Nanobody substitutions against carbon monoxide dehydrogenase

The target is carbon monoxide dehydrogenase from unclassified Thermoplasmatales, possibly a single domain of it: MQFNGEFEVAAPIKEVYSFLSDIDKIIAIIPDLLSVEKIDANSSRLSVKAGLSFIKGKFNLLFEIKDRKEDDSVAVSARGSGSGSSLDLKASYALRPVDAGKTAVSWNVEMTMGGMVASMGSRVLNGAAEKYIKTLTASFQRSFEDGTKQ

Starting nanobody, numbered sequentially like the target: QVQLQESGGGLVQAGGSLRLSCAASGRTFIYFNMGWFRQAPGKEREFVATIDTVRDRTYYTDSVKGRFTISRDNAKNTVYLQMNSLKPDDTAVYYCAAGRAGGRRLTLPESFDYWGQGTQVTVSS

Predicted starting complex, target first:
């Protein structure tokens, strides 16, 4: 499955790159994170709560930053399994300044799922993936907004 | 999992100062927004100060702005609240709180998942 899109962030490109290139900051916004085992500056092993109502339990992921180009792009991967299912995800984020206080983020996600979850059919899987990506994108944007705003 | 333990509360005269500390256990401290909330008897728990983990931005309720300062030391897994120019209205149990980054409203108790036991601050007139 492949997904792509673009969104804007209310921050200068150097701040957005600093966030995306720091594995600890990216991990901080991952939904339903249960545990983290840091391996090094580029990789961590995560445990996350499965978010689908018919899949319960934990998903164990190796999360890695695969490539960094300063103020330009970051590439990541997540690979793992849980609850009879598997995930292999690759994502890239390309940055472009819009103005002094705003950055455009173009993203691409390539995802392969296997085991029990793969039998649900592509429409269900695409819907779940889109919802998760939307949640992450909103959390990323909010990290640069005023925390007191309603 | 995070466990939080407050300390530094006590009795102080109006105009005085106290420094509250909150020690966090576990290896995940750097992934959390941290905050201080307070609760006076018969009242709801209210926002005092928060610091986010992504940008180290600080937020204060209006009644403490300019008097209280929140800070964090990631090496010590500790968050602080320096309280100056204390008033009798500041009398409350002060709670340390931790919440996942990416949560919305840093002024709402619902944005925080882990709470300490509280420490009493009493300001006499």
């Amino acid at each position: 499955m492949q997904f792509n899109g673009e969104f804007e962030v209310a921050a200068p490109i150097k701040e957005v790159y600093s966030f995306l290139s720091d594995i600890d900051k990216i991990i901080a916004i991952i939904p339903d994170l249960l545990s983290v085992e840091k391996i090094d500056a580029n990789s961590s092993r995560l445990s996350v709560k499965a978010g689908l109502s018919f899949i319960k339990g934990k998903f164990n992921l190796l999360f890695e930053i695969k490539d960094r180009k300063e103020d330009d792009s970051v590439a990541v991967s997540a690979r793992g399994s849980g609850s009879g299912s598997s995930l292999d995800l690759k994502a890239s984020y390309a940055l472009r300044p819009v103005d002094a206080g705003k950055t455009a983020v173009s993203w691409n996600v390539e995802m392969t799922m296997g085991g029990m979850v793969a039998s649900m059919g592509s429409r269900v899987l695409n819907g779940a993936a889109e919802k998760y990506i939307k949640t992450l994108t909103a959390s990323f944007q909010r990290s640069f907004e005023d925390g007191t705003k309603q | 999992q995070v466990q939080l333990q407050e300390s530094g509360g006590g009795l102080v005269q109006a105009g005085g100062s106290l420094r509250l500390s909150c020690a966090a256990s576990g290896r995940t401290f750097i992934y959390f927004n941290m905050g201080w909330f307070r609760q006076a008897p018969g009242k709801e728990r209210e926002f005092v100060a928060t610091i986010d983990t992504v940008r180290d931005r600080t937020y204060y309720t209006d009644s403490v702005k300019g008097r209280f300062t929140i800070s964090r030391d990631n090496a010590k897994n500790t968050v602080y609240l320096q309280m100056n120019s204390l008033k009798p209205d500041d009398t409350a149990v002060y709670y340390c709180a931790a919440g996942r980054a990416g949560g919305r409203r840093l002024t709402l108790p619902e944005s925080f998942d882990y709470w300490g036991q509280g420490t009493q601050v009493t300001v006499s007139s």

All structures and effects described here come from computational prediction of the binding interface, not from measurement.

1. Q: What happens when the nanobody's Tyr59 goes to Ser in CDR2 and Arg105 to Gln in CDR3? A: Predicted affinity is much lower, with no reliable pose. Tyr59 lies against target Gly147 and Thr148 and hydrogen-bonds to the Gly147 backbone, while Arg105 holds target Lys149 and Gln150. Shorter side chains may not reach this terminal loop. The starting design remains the template.

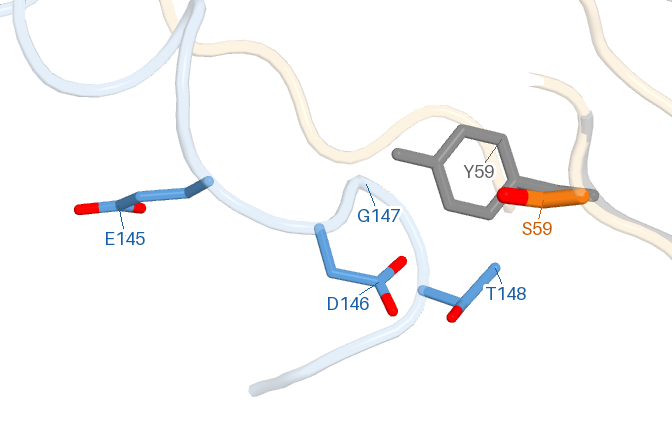
Tyr59 to Ser near target Gly147 and Thr148, with the old side chain gray, the new one orange and target residues blue. Here and below, any dashes link polar atoms that lie close in one sampled model; only those that persist from model to model count as bonds in the text.

2. Q: How does a variant with Arg55 to Asn in CDR2, plus Arg100 to Pro and Thr107 to Ala in CDR3, fare? A: It comes out behind in the prediction, and its placement is uncertain. Arg55 forms a salt bridge with target Glu15, Arg100 hydrogen-bonds to the backbone of target Ile27, Ala28 and Ile30, and Thr107 touches target Thr148. Asparagine lacks the charge, proline cannot donate hydrogen bonds and alanine offers less surface, so any of them could contribute.

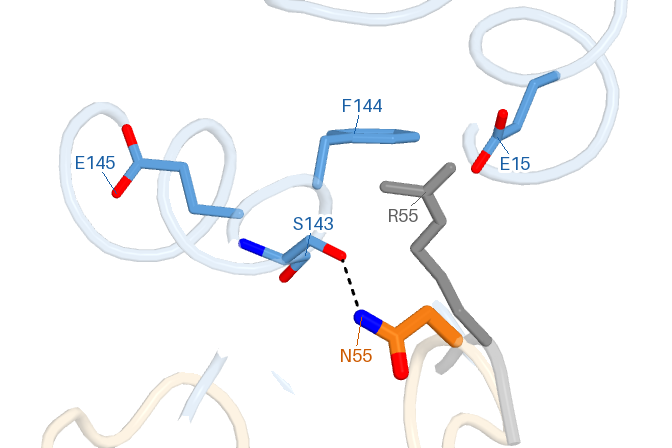
Arg55 to Asn, with target Glu15, Ser143, Phe144 and Glu145.

3. Q: What about Tyr31 to Lys in CDR1, with Arg55 to Ile and CDR3's Arg104 to Trp? A: The set is predicted to be strongly deleterious, yielding no trustworthy complex. Tyr31 hydrogen-bonds to target Asp24 and rests against Ile27, Ala28 and Val36, a nonpolar patch that probably suits a ring better than a lysine. Ile55 cannot form the salt bridge, and relieving possible repulsion between Arg104 and target Arg142 does not rescue the variant.

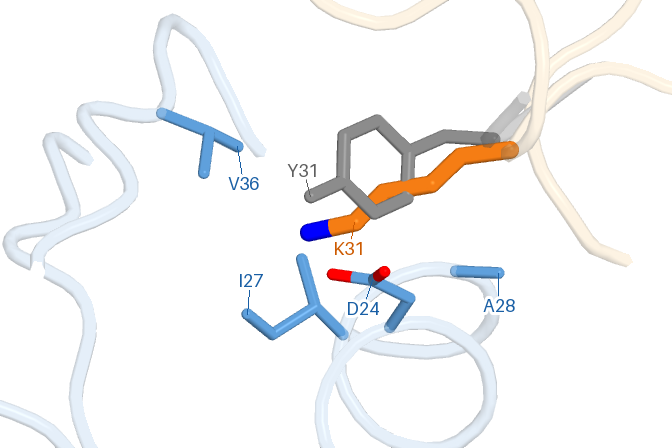
Tyr31 to Lys laid onto the template's pose, with target Asp24, Ile27, Ala28 and Val36.

4. Q: What follows from Thr28 to Leu in CDR1, with Arg100 to Lys and Gly103 to Gln in CDR3? A: Predicted affinity is higher, and this variant becomes the template. Thr28 has no lasting contact, whereas Leu28 lies along target Leu33 to Val36, plausibly burying nonpolar surface. Lys100 keeps the hydrogen bonds to the backbone of target Ala28 and Ile30, and Gln103 only grazes target Arg142. The nanobody's Arg55 trades Glu15 for the backbone of target Arg142 and Glu145. No substitution can be credited alone.

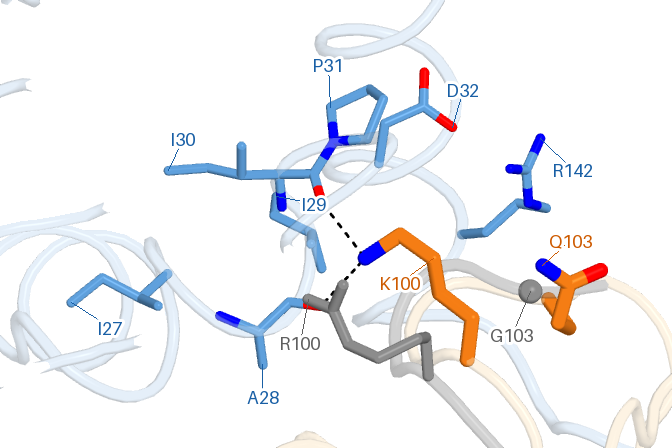
Arg100 to Lys and Gly103 to Gln, with target Ile27 through Asp32 and Arg142.

5. Q: How do Leu28 to Lys and Lys100 to Tyr compare with the template? A: Together they are predicted to be neutral, and the template stays. Lys28 gives up leucine's contacts with the target strand. Tyr100 settles against target Ile29 and Pro31, hydrogen-bonding to Ser139 and the Ile29 backbone, and the nanobody's Arg27 picks up target Leu33 and Leu34. Gains and losses may cancel.

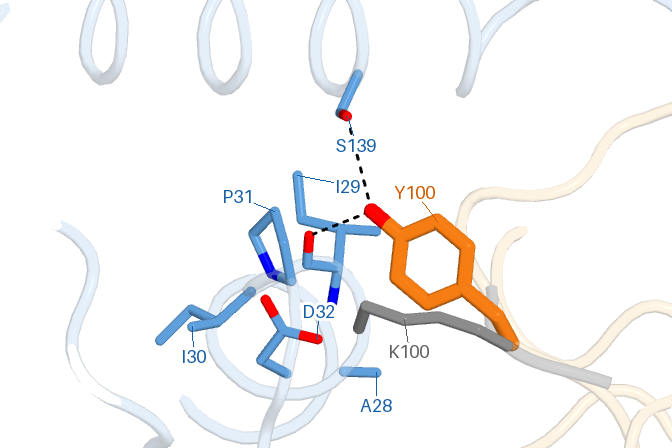
Lys100 to Tyr, with target Ala28 through Asp32 and Ser139.

6. Q: What is the effect of Tyr31 to Asn, Lys100 to Phe and Gln103 to Asp? A: They are predicted to diminish binding sharply, leaving the pose unresolved. Asparagine is probably too small to cover Tyr31's patch, which now includes target Leu33. Phenylalanine cannot make the side-chain hydrogen bonds that arginine, lysine and tyrosine offer at position 100. Gln103 has little contact to lose.

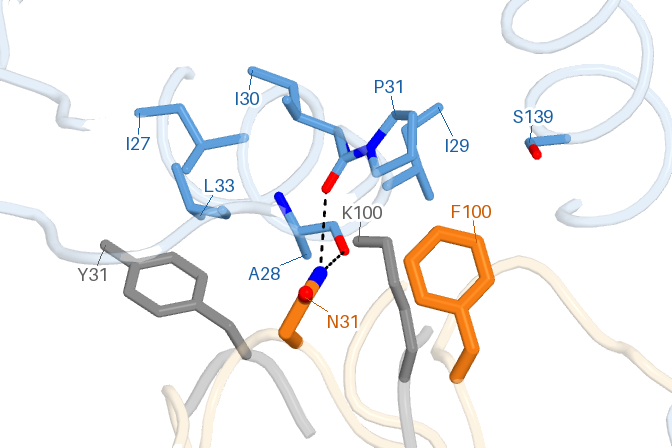
Tyr31 to Asn and Lys100 to Phe, with target Ile27 through Pro31, Leu33 and Ser139.

7. Q: And Tyr31 to Leu, combined with Gln103 to Glu and Arg104 to Gln? A: This variant falls far behind in the prediction, with no dependable placement. Leucine is nonpolar but lacks tyrosine's broad ring and its hydrogen bond to target Asp24. The CDR3 substitutions make the charge near target Arg142 look more favorable, but may also cost Arg104's contact with it.

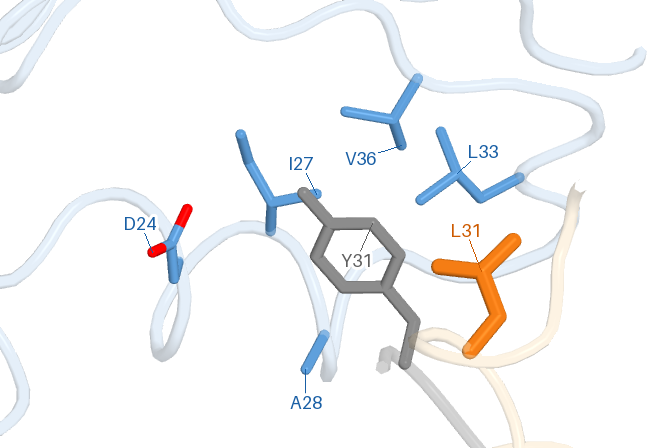
Tyr31 to Leu, with target Asp24, Ile27, Ala28, Leu33 and Val36.

8. Q: What comes of Tyr31 to Asn alongside Tyr59 to Trp and CDR3's Gly102 to Ile? A: Predicted affinity is far lower, and no convincing pose emerges. Besides losing the ring at position 31, the variant removes the Tyr59 hydroxyl that can bond to the backbone of target Gly147. Gly102 hydrogen-bonds through its own backbone to target Arg142, and a branched side chain might obstruct that approach.

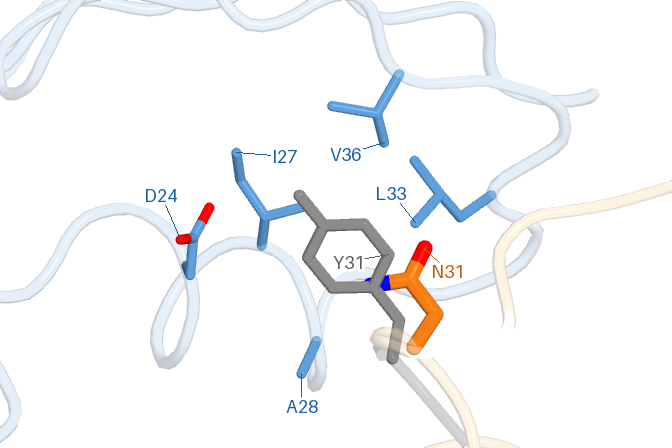
Tyr31 to Asn laid onto the template's pose, with target Asp24, Ile27, Ala28, Leu33 and Val36.

9. Q: How does the nanobody respond to Ile30 to Arg in CDR1, with Gln103 to Tyr and Leu106 to Asn in CDR3? A: The combination is predicted to be highly deleterious, and the docking is uncertain. The nanobody's Ile30 and Gln103 merely brush the target, but Leu106 sits against target Gly147 and shares a backbone hydrogen bond with it. Asparagine could keep that bond in principle, so lost nonpolar contact or a reshaped loop may be responsible.

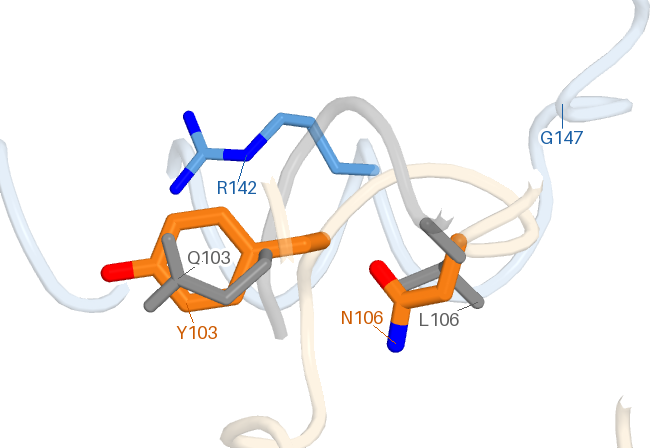
Gln103 to Tyr and Leu106 to Asn, with target Arg142 and Gly147.

10. Q: What do Leu28 to Thr and Lys100 to Gly do? A: They put the variant far behind in the prediction. Thr28 touches only Ser35 of the target strand, and Gly100 loses the hydrogen bonds to target Ala28 and Ile30. The salt bridge from the nanobody's Asp56 to target Lys25 also goes. Since the starting design has Thr28 too, the missing side chain at position 100 is a likely contributor.

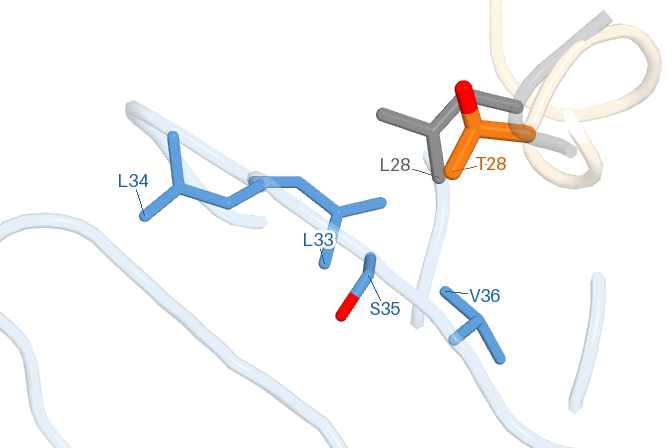
Leu28 to Thr, with target Leu33 through Val36.

11. Q: What is the result of Leu28 to Ile with Tyr31 to Trp? A: The pair is predicted to boost binding, giving a new template. Ile28 keeps target Leu33 and Leu34. Trp31 covers most of tyrosine's patch without bonding to target Asp24, suggesting that this hydrogen bond is dispensable when a ring remains. These local contacts do not explain the gain, but the nanobody's Arg104 now touches target Glu145 and Arg105 adds a backbone hydrogen bond with Gly147.

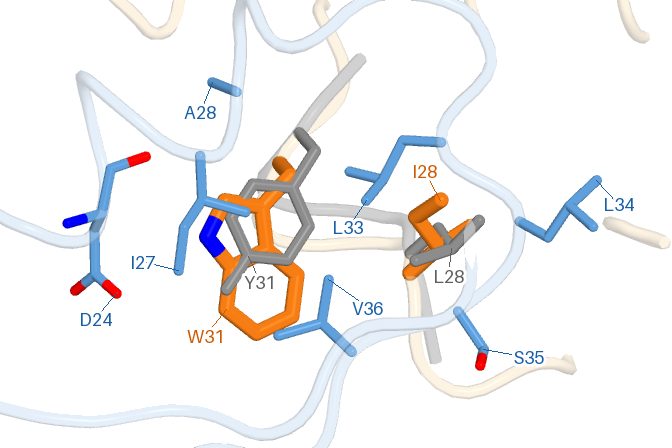
Tyr31 to Trp and Leu28 to Ile, with target Asp24, Ile27, Ala28 and Leu33 through Val36.

12. Q: Where do Arg55 to Tyr and Gly102 to Leu leave the design? A: Predicted affinity is much lower, with no credible pose. Arg55 hydrogen-bonds to the backbone of target Arg142, Ser143 and Glu145, where a helix ends, an arrangement that a lone hydroxyl is unlikely to match. Leucine may also crowd the approach of position 102 to Arg142.

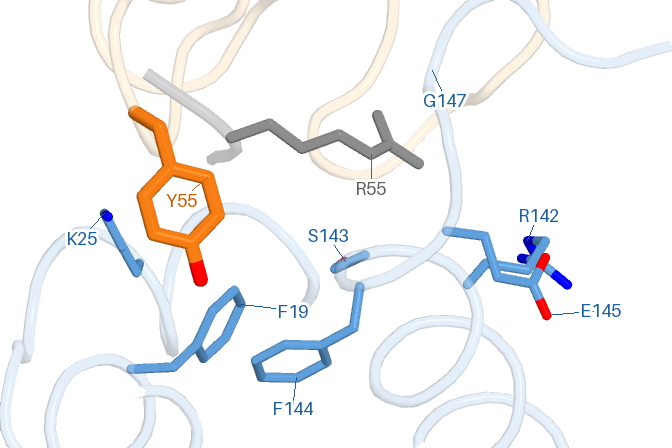
Arg55 to Tyr laid onto the template's pose, with target Phe19, Lys25, Arg142 through Glu145 and Gly147.

13. Q: What about Arg27 to Phe in CDR1 and Ala101 to Lys in CDR3? A: They are predicted to diminish binding greatly, and the complex cannot be placed reliably. Arg27 only skims target Val36, while Ala101 sits against target Ala28. A long, charged lysine may not fit that small nonpolar contact, though Phe27 could also disturb its own loop.

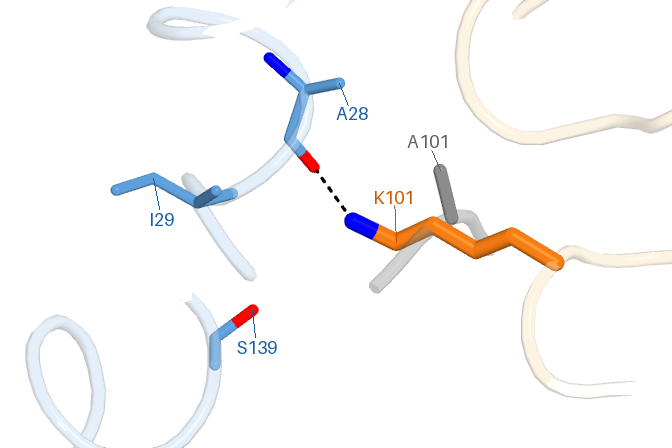
Ala101 to Lys, with target Ala28, Ile29 and Ser139.

14. Q: How do Trp31 to Tyr and its CDR1 neighbor Phe32 to Leu fare? A: They come out ahead in the prediction and are carried into the template. Tyr31 regains the hydrogen bond to target Asp24 and the contact with Leu33. Neither residue at position 32 touches the target steadily, so any effect there is probably indirect. The pairing prevents a clean ranking of tyrosine against tryptophan.

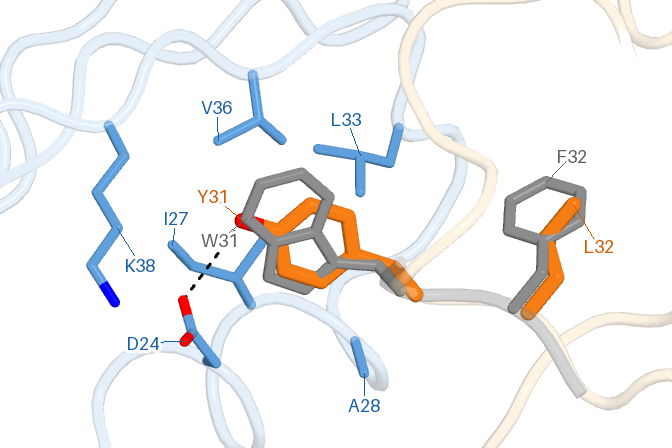
Trp31 to Tyr and Phe32 to Leu, with target Asp24, Ile27, Ala28, Leu33, Val36 and Lys38.

15. Q: What happens with Thr53 to Tyr in CDR2 and Leu108 to Ser in CDR3? A: The prediction places this variant far behind. Thr53 and Leu108 make only glancing contact, with target Lys25 and Gln150 respectively. Tyr53 reaches target Ala28, but Ser108 touches nothing steadily. Meanwhile Tyr31 loses target Leu33, Arg55 loses its bond to Ser143, and Arg104 leaves Glu145 and nears the like-charged Arg142. The added ring may nudge the interface out of alignment.

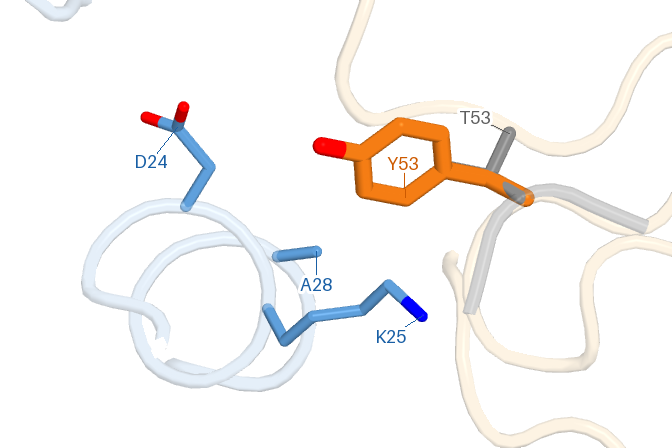
Thr53 to Tyr, with target Asp24, Lys25 and Ala28.

16. Q: What is the effect of Ile28 to Arg, CDR2's Val54 to Trp and Leu106 to Thr? A: They are predicted to be strongly deleterious, with the pose left in doubt. Val54 touches target Phe19 and hydrogen-bonds through its backbone to Lys25, so tryptophan may be too large there. The other substitutions put polar side chains where Ile28 meets target Leu33 and Ser35 and where Leu106 meets Gly147.

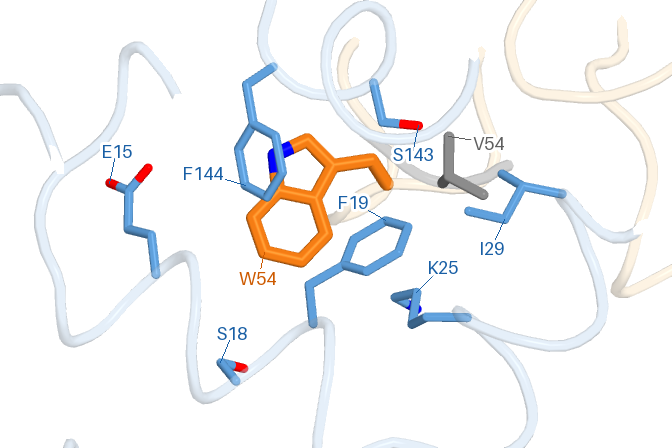
Val54 to Trp, with target Glu15, Ser18, Phe19, Lys25, Ile29, Ser143 and Phe144.

17. Q: What follows from Asp56 to Thr in CDR2, with Gly102 to Asn and Leu106 to Ser? A: Predicted affinity is far lower, and no pose is well supported. Threonine cannot keep Asp56's salt bridge with target Lys25. Asn102 adds bulk near target Arg142, and Ser106 offers less surface to Gly147. Their separate shares are unknown.

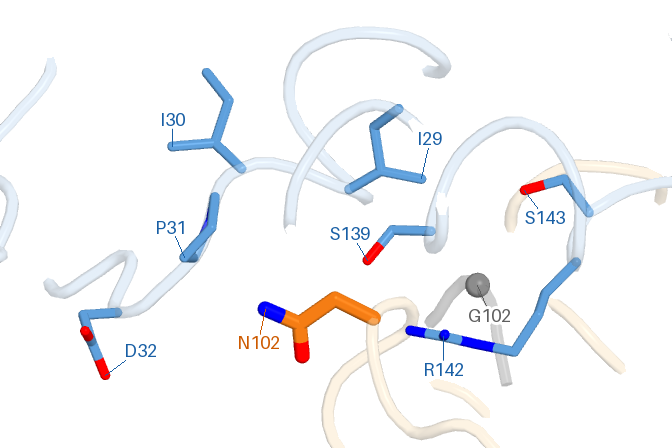
Gly102 to Asn, with target Ile29 through Asp32, Ser139, Arg142 and Ser143.

The best design overall is variant 14, which has a confidently modelled interface and comes out far ahead of the start in the prediction. It carries Thr28 to Ile, Phe32 to Leu, Arg100 to Lys and Gly103 to Gln: QVQLQESGGGLVQAGGSLRLSCAASGRIFIYLNMGWFRQAPGKEREFVATIDTVRDRTYYTDSVKGRFTISRDNAKNTVYLQMNSLKPDDTAVYYCAAGKAGQRRLTLPESFDYWGQGTQVTVSS

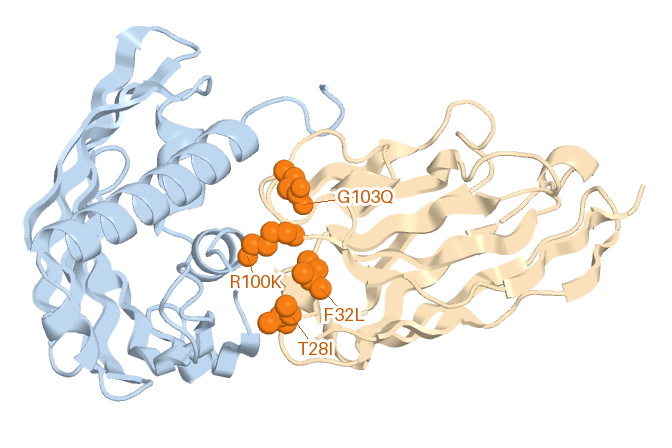
The final complex, with the target pale blue, the nanobody pale orange and side chains that differ from the start as orange spheres.

What does this target want from a binder? In CDR1, the predictions favor an aromatic ring at position 31, against target Asp24, Ile27, Ala28 and Val36, and leucine or isoleucine at 28, beside target Leu33. At position 100 they favor a long side chain that donates hydrogen bonds to the target backbone around Ala28 to Ile30. In CDR2 they favor keeping Val54 against target Phe19, Arg55 at the helix end and Asp56 paired with target Lys25. The target's terminal loop, Glu145 to Gln150, is held by the nanobody's Tyr59 and Arg104 through Thr107, partly backbone to backbone, with Arg104 forming a salt bridge to Glu145.

The predictions argue against nonaromatic residues at 31, added bulk at 53, 54, 101 or 102, replacing Arg55, removing the donor at 100 and putting polar residues at 106. Every variant combines substitutions, so these preferences are inferences rather than isolated effects.